A lone glutamate is the only charged residue in the binding site on ragulator complex protein LAMTOR5-like, from Comatulida. It sits on an exposed strand, beside a helix whose face is rich in leucine. The structures and binding effects described here are all inferred by computation, and none is measured.

The target, possibly one domain of the protein: MEGELDIQLDKTMNAPGVTGVICTDQQGLCLGVKGESLSQSAGLVTGLAQQAALLSSDGSKVPVVCLEYEKGNILIKSEKGVSMAVRKVKL

The starting minibinder, of 67 residues: MKVTKSEAKEVLKRAAENNEDEEDKKKAQQFVELLIKRIDEEEEEEVSETGQFLYLILKNGRIKILN

Backbone model:
């Protein structure tokens, strides 16, 4: 149940350079957050992930949106109605 | 200051064009066109808080779409 999401978020946080992760539902509600600076972005994450899903012509694989900027990257994807964003700093 | 629809669209277009590979650029431009349609559907001339955040991080950055 909720423990599996928490374990998955912890695994994501252990990846190199990851400083934050957030997971949201289809309505933009935060299902979980670890680290810093992504909790205020739940609506953005959901919106971008849903718009990116429209680019999938066959519906089999949703593309990842990568926002690159001065401090690092934000990687956003949606899978099975759940959206996730990962913030990574430059190494 | 407040961010207008025009300013937000311009930054989004630049962020998509700021890709070295032609295929990456085309994918990013496709995505940005969807975002611009959403912005144009809003009646207000100022973008939402979400749009302001995108403007701030992308004005010197770029968008990539990874398959």
């Amino acid at each position: 149940m909720e423990g599996e999401l928490d374990i998955q978020l912890d695994k994501t946080m252990n990846a190199p350079g990851v400083t934050g992760v957030i997971c949201t539902d289809q309505q933009g509600l935060c299902l979980g957050v670890k680290g810093e600076s992504l909790s205020q972005s739940a609506g953005l994450v959901t919106g971008l992930a849903q718009q990116a899903a429209l680019l999938s012509s066959d519906g089999s694989k949703v593309p990842v949106v990568c926002l690159e900027y001065e401090k690092g990257n934000i990687l956003i994807k949606s899978e099975k109605g759940v959206s996730m964003a990962v913030r990574k700093v430059k190494l | 200051m407040k961010v207008t629809k025009s300013e937000a669209k311009e930054v989004l277009k630049r962020a998509a064009e700021n890709n070295e590979d032609e295929e990456d650029k085309k994918k990013a431009q496709q995505f940005v066109e969807l975002l611009i349609k959403r912005i144009d559907e809003e009646e207000e001339e100022e973008v939402s808080e979400t749009g302001q955040f995108l403007y701030l991080i992308l004005k010197n950055g770029r968008i990539k779409i990874l398959n």

The binder lays its second and third helices against the target's Leu44, Leu48 and Leu55, and pairs its strand with the target's, from Val64 to that glutamate, Glu68. Each mutant is made from and compared with the parent, the best design so far.

## R38W, G61A, K64P and I65L

Would these four substitutions hurt the binder's grip on the target? Yes, they are predicted to weaken it greatly, so the parent stays.

In the second helix, Trp38 meets the target's Gly47, where arginine met Gln51. Ala61, in a loop, rests on the target's Tyr69. In the strand, Pro64 keeps a backbone hydrogen bond to the target's Cys66 but loses lysine's salt bridge to Glu68, while Leu65 holds the target's Val65 and lets go of Leu55 and Pro63. The whole binder shifts. The lost charge pair may matter, but no substitution can be singled out.

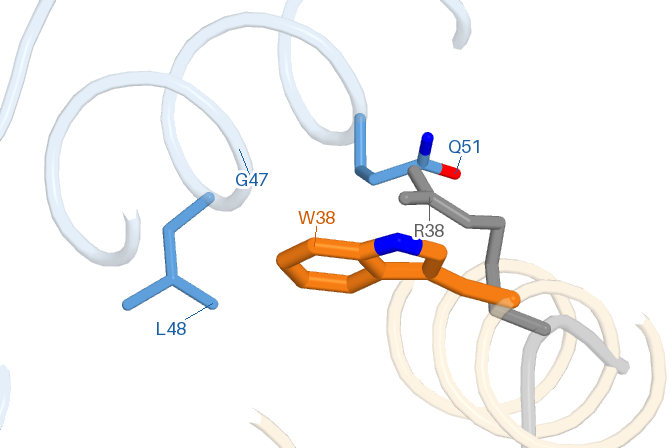
R38W beside the target's Gly47, Leu48 and Gln51, with the old side chain gray, the new one orange and target residues blue. These views use one predicted model apiece and draw its polar contacts as dashes; a bond that most other predictions lack is treated as absent in the text.

## F31Q

What does F31Q do to binding? It severely impairs predicted binding and is dropped.

The parent's Phe31, in the second helix, nestles among the target's Leu48, Gln51, Ala52, Leu55 and Val65. With glutamine, the binder cannot be placed reliably. A polar amide is probably a poor replacement for an aromatic ring in this largely hydrophobic patch.

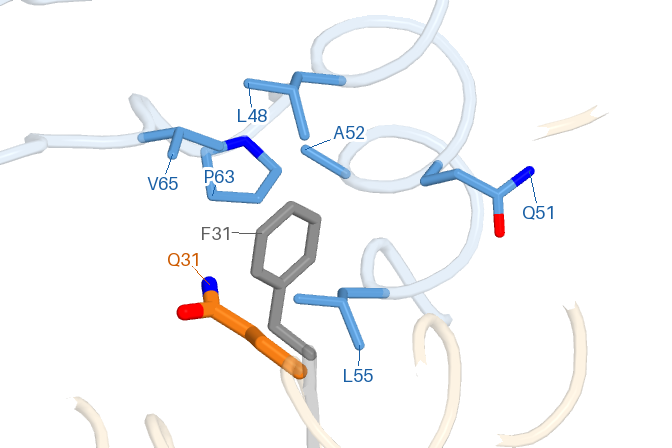
F31Q overlaid on the parent's pose, with the target's Leu48, Gln51, Ala52, Leu55 and Val65.

## L34V, L54F, I57L and K64F

Is this set expected to enhance or reduce affinity? It is expected to reduce it sharply, and the parent stands.

In the parent, the helical residues Leu34, Leu54 and Ile57 touch the target's Leu55, Leu44 and Tyr69 respectively, and Lys64 pairs with the target's Glu68. Phenylalanine cannot make that salt bridge, but with no trustworthy model of the mutant complex the cause stays open.

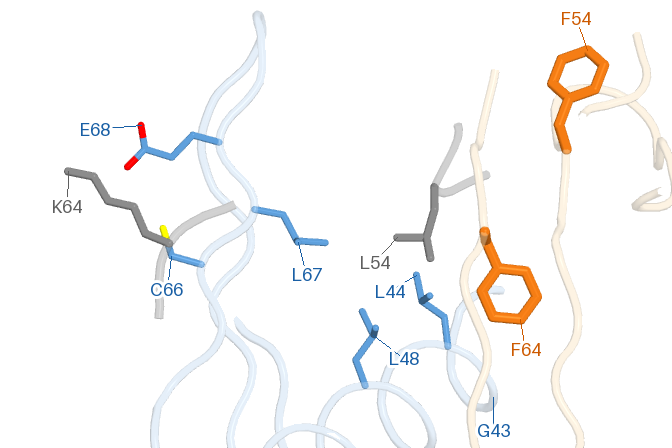
L54F and K64F overlaid on the parent's pose, with the target's Leu44, Leu48, Cys66, Leu67 and Glu68.

## R38T

Would R38T likely compromise the binder's hold? Unlikely; the predicted hold stays about the same, and the parent is kept.

The shorter threonine only grazes the target's Gln51, on which arginine rests. The binder's Leu54 and Leu66 also lose their packing against the target's Leu44 and Val64. The contact from Arg38 appears to contribute little.

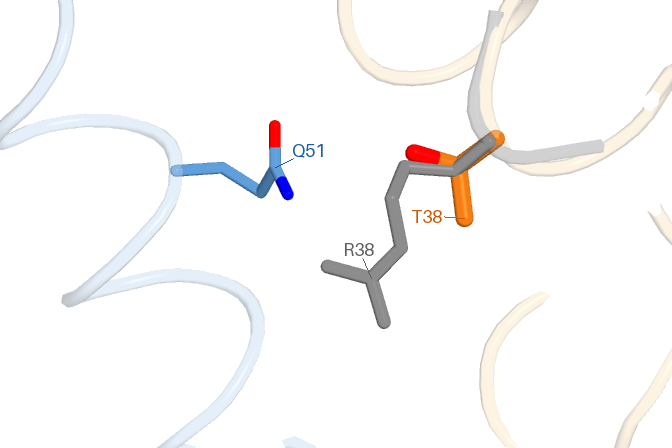
R38T beside the target's Gln51.

## L34I, R38Q, F53Y and I63Y

Assume these four substitutions are introduced. Is binding predicted to drop? Yes, steeply, and none is carried forward.

The parent's Leu34, Arg38 and Phe53 lie against the target's Leu55, Gln51 and Leu44 respectively, while its strand residue Ile63 skims the target's strand. The tyrosines may bring unwelcome bulk or hydroxyl groups to nonpolar surfaces, but the mutant's placement is too uncertain to tell.

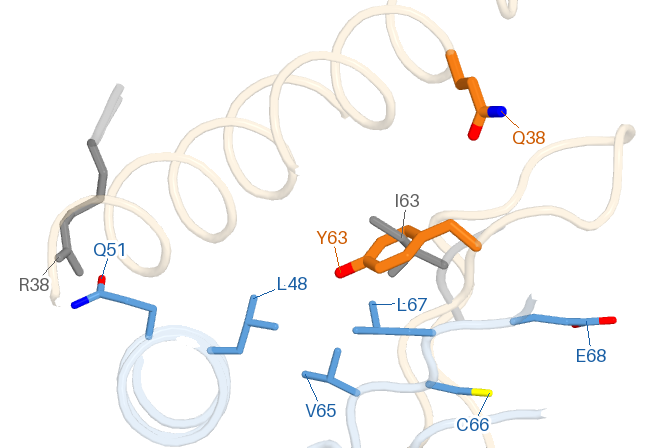
I63Y and R38Q with the target's Leu48, Gln51 and Val65 through Glu68.

## L34Y, I63F, K64L and N67Y

Is this mutant likely to gain or lose affinity? It is predicted to lose a great deal, so the parent remains.

Aromatic rings replace the binder's Leu34, which sits on the target's Leu55, and its Ile63 and terminal Asn67, which only brush the target. Leucine at 64 removes a positive partner for the target's Glu68. No dependable binding arrangement emerges, so crowding and lost charge are only possible explanations.

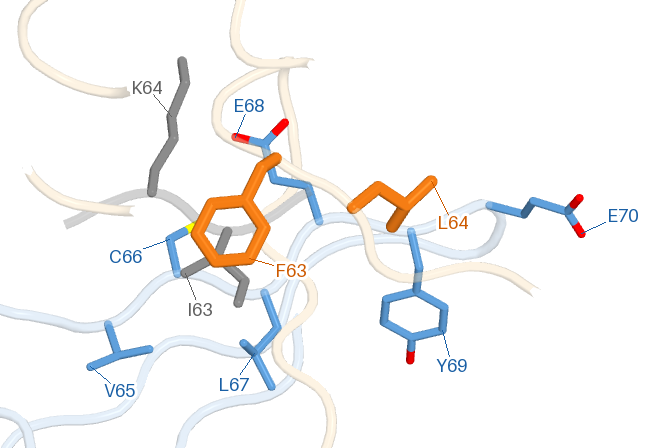
K64L and I63F overlaid on the parent's pose, with the target's Val65 through Glu70.

## F53L

Would F53L hurt the binder's grip? No, it is predicted to improve it, and this mutant becomes the parent.

In the third helix, Phe53 contacts the target's Leu44. Leucine keeps that contact and adds the target's Ser41. A smaller, branched side chain may fit the start of the target's helix better than a flat ring does.

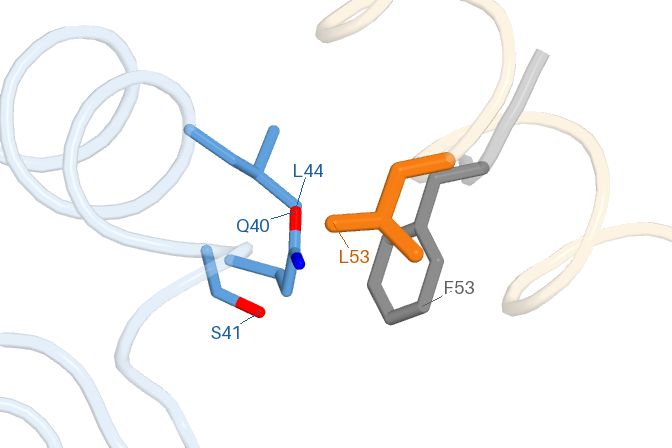
F53L with the target's Gln40, Ser41 and Leu44.

## K27R

What does K27R do to binding? It leaves computed binding essentially unchanged and is not adopted.

Neither lysine nor arginine at this second-helix position makes lasting contact with the target, and the charge is the same, which probably explains the indifference.

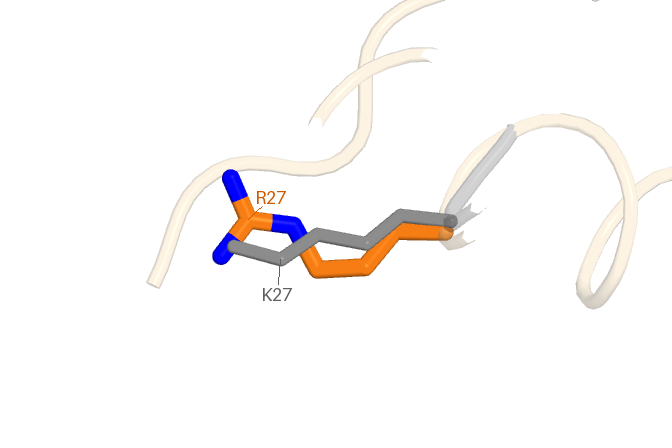
K27R, with no target residue near enough to draw.

## I63L

Is I63L expected to enhance or reduce affinity? It is expected to do neither, so the parent keeps Ile63.

Isoleucine lightly touches the target's Val65, Cys66 and Leu67. Leucine settles onto Leu67, as does the binder's Leu54. The added hydrophobic packing brings no clear benefit by itself.

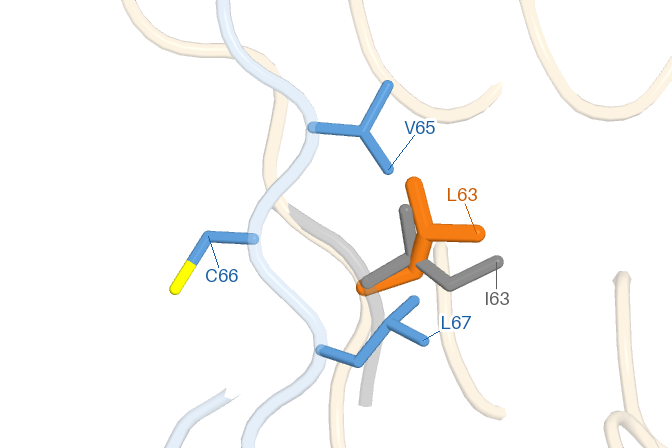
I63L with the target's Val65, Cys66 and Leu67.

## T50P

Would T50P likely compromise the binder's hold? Yes, the modelled hold weakens, and the parent is unchanged.

In the third helix, proline keeps threonine's contact with the target's Leu44 and adds Ser41 and Gly43. The binder's Gly51 gains a backbone hydrogen bond to the target's Gln40, and its Leu58 reaches the target's Tyr69 and Ile74. However, the binder's Leu34, Arg38 and Leu53 come away from the target's Leu55, Gln51 and Ser41 respectively. Those losses may outweigh the gains.

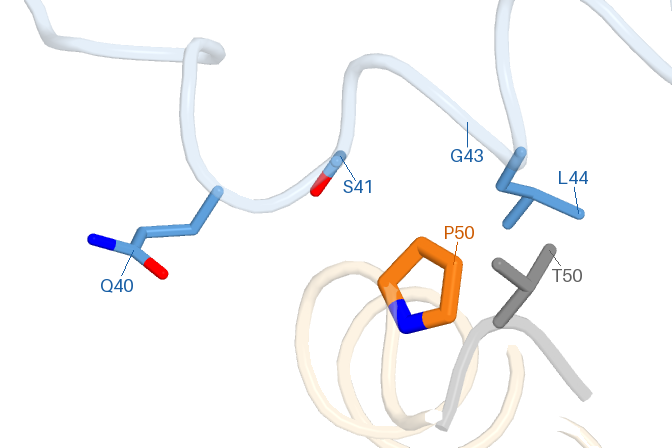
T50P with the target's Gln40, Ser41, Gly43 and Leu44.

## I63V

Suppose I63V is introduced. Is binding predicted to drop? No, it is predicted to stay level, and the parent stands.

Valine, one carbon smaller, still brushes the target's Cys66 and Leu67. Isoleucine is only loosely engaged here, so trimming it probably costs little.

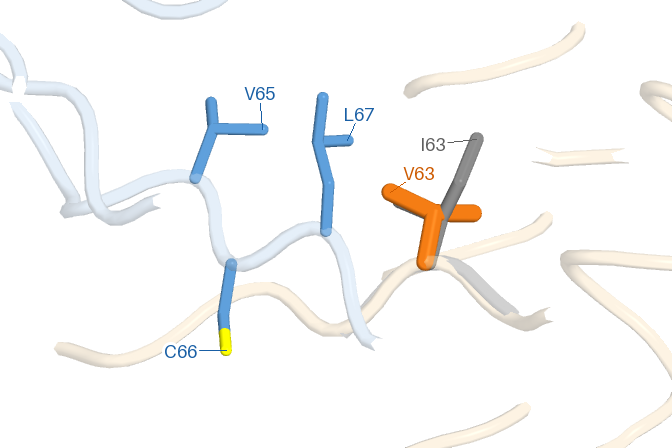
I63V with the target's Val65, Cys66 and Leu67.

## M1N, T50P, I63L and K64R

Is this mutant likely to gain or lose affinity? It is predicted to gain, and all four substitutions pass into the new parent.

Pro50 touches the target's Gly43 as well as Leu44, this time without the losses elsewhere. The binder's Leu63 and Leu54 close onto the target's Leu67. Arg64 preserves lysine's backbone hydrogen bond to the target's Cys66 and its packing and salt bridge with Glu68. Position 1 has no stable contact before or after.

Alone, T50P is unfavorable and I63L neutral, while the other two are not tested separately. Arginine's broad charged group may suit Glu68, or the substitutions may cooperate, but the credit belongs to the set.

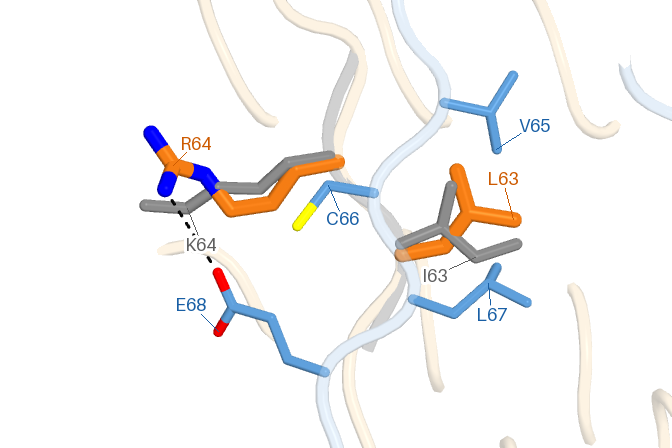
K64R and I63L with the target's Val65 through Glu68.

## Q30A

Would Q30A hurt the binder's grip? No, predicted binding holds steady, and the parent keeps Gln30.

Alanine gives up the contact that this second-helix glutamine makes with the target's Leu55. That contact seems dispensable, perhaps because the binder's Phe31 and Leu34 also cover the leucine.

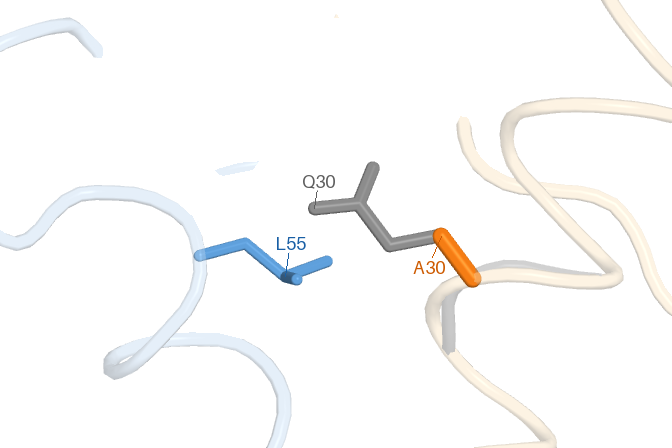
Q30A beside the target's Leu55.

## R38K

What does R38K do to binding? It leaves modelled binding much as it is and is not taken up.

Lysine lies against the target's Gln51 just as arginine does, consistent with exchanging one long, positive side chain for another.

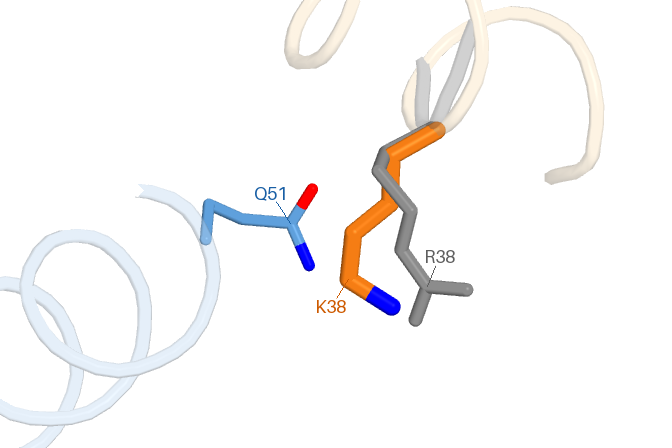
R38K beside the target's Gln51.

## R38E

Is R38E expected to be affinity-enhancing or affinity-reducing? It is expected to be neither, and Arg38 stays.

Glutamate reverses the charge and makes only glancing contact with the target's Gln51. Together with threonine and lysine, it suggests that position 38 needs neither a positive charge nor close packing against this neutral partner.

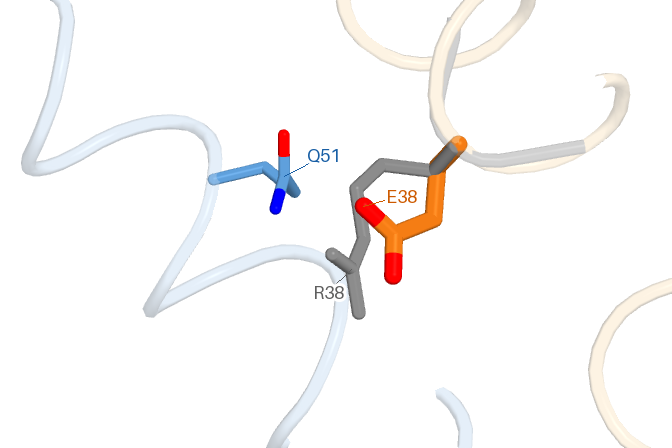
R38E beside the target's Gln51.

## L35Y, R38E, L53F and N60D

Would these substitutions likely compromise the binder's hold? Yes, the predicted hold is far weaker, and the parent is retained.

In the second helix, Tyr35 keeps leucine's contacts with the target's Leu48 and Gln51 and extends to Leu44 and Gly47. Phe53 leaves the target's Ser41 and Leu44 for Arg87. Glu38 grazes the target's Gln51, and loop position 60 remains unengaged. Elsewhere, despite some new packing, the binder's Gln30 and Leu34 lose the target's Leu55, and its Pro50 loses Gly43.

L53F undoes an earlier gain and tyrosine may crowd the helices, but their shares of the loss cannot be separated.

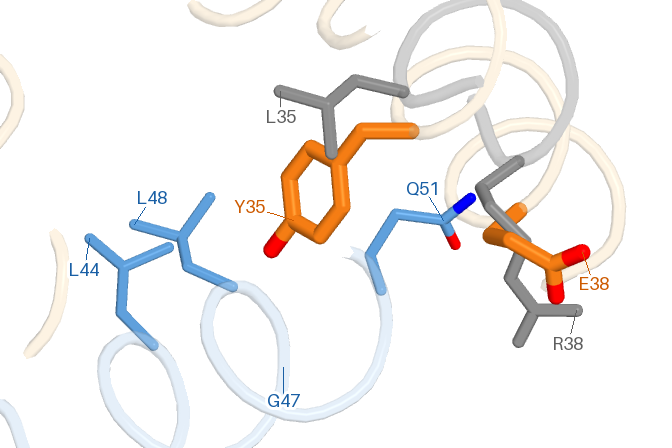
L35Y and R38E with the target's Leu44, Gly47, Leu48 and Gln51.

## What the target wants

The best design carries M1N, T50P, F53L, I63L and K64R. Its interface is modelled with confidence, and it is predicted to bind far better than the starting design.

Its sequence: NKVTKSEAKEVLKRAAENNEDEEDKKKAQQFVELLIKRIDEEEEEEVSEPGQLLYLILKNGRLRILN

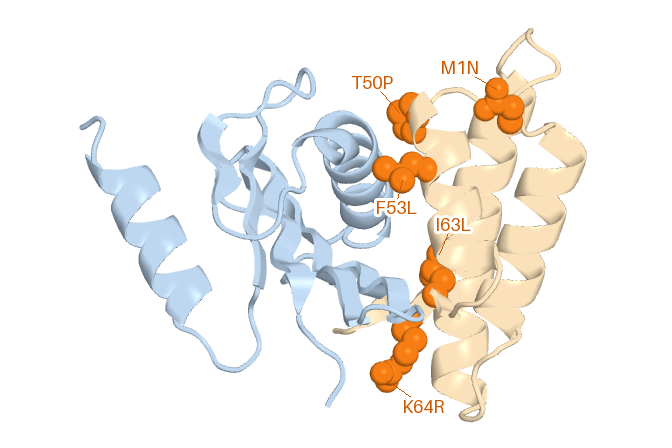
The final complex, with the target pale blue, the binder pale orange and side chains that differ from the start as orange spheres.

The predictions favor a hydrophobic face against the target's helix. The binder's Phe31 is the clearest anchor, flanked by Leu34 and Leu35, and leucine is preferred to phenylalanine at 53, beside the target's Ser41 and Leu44. Aliphatic side chains at binder positions 54, 57, 58 and 63 gather around the target's Leu67, with leucine, isoleucine and valine all tolerated at 63.

Along the strand, the favored designs keep backbone hydrogen bonds from binder positions 62, 64 and 66, with positive side chains at 62 and 64 facing the target's Glu68. Binder positions 27, 30 and 38 accept the single substitutions tried, while Pro50 is favored only in combination.

The predictions argue most directly against polar glutamine in place of Phe31. They also caution against aromatic rings at 35, 54 or 63 and against removing the charge at 64, although those warnings rest on mutants with several substitutions at once.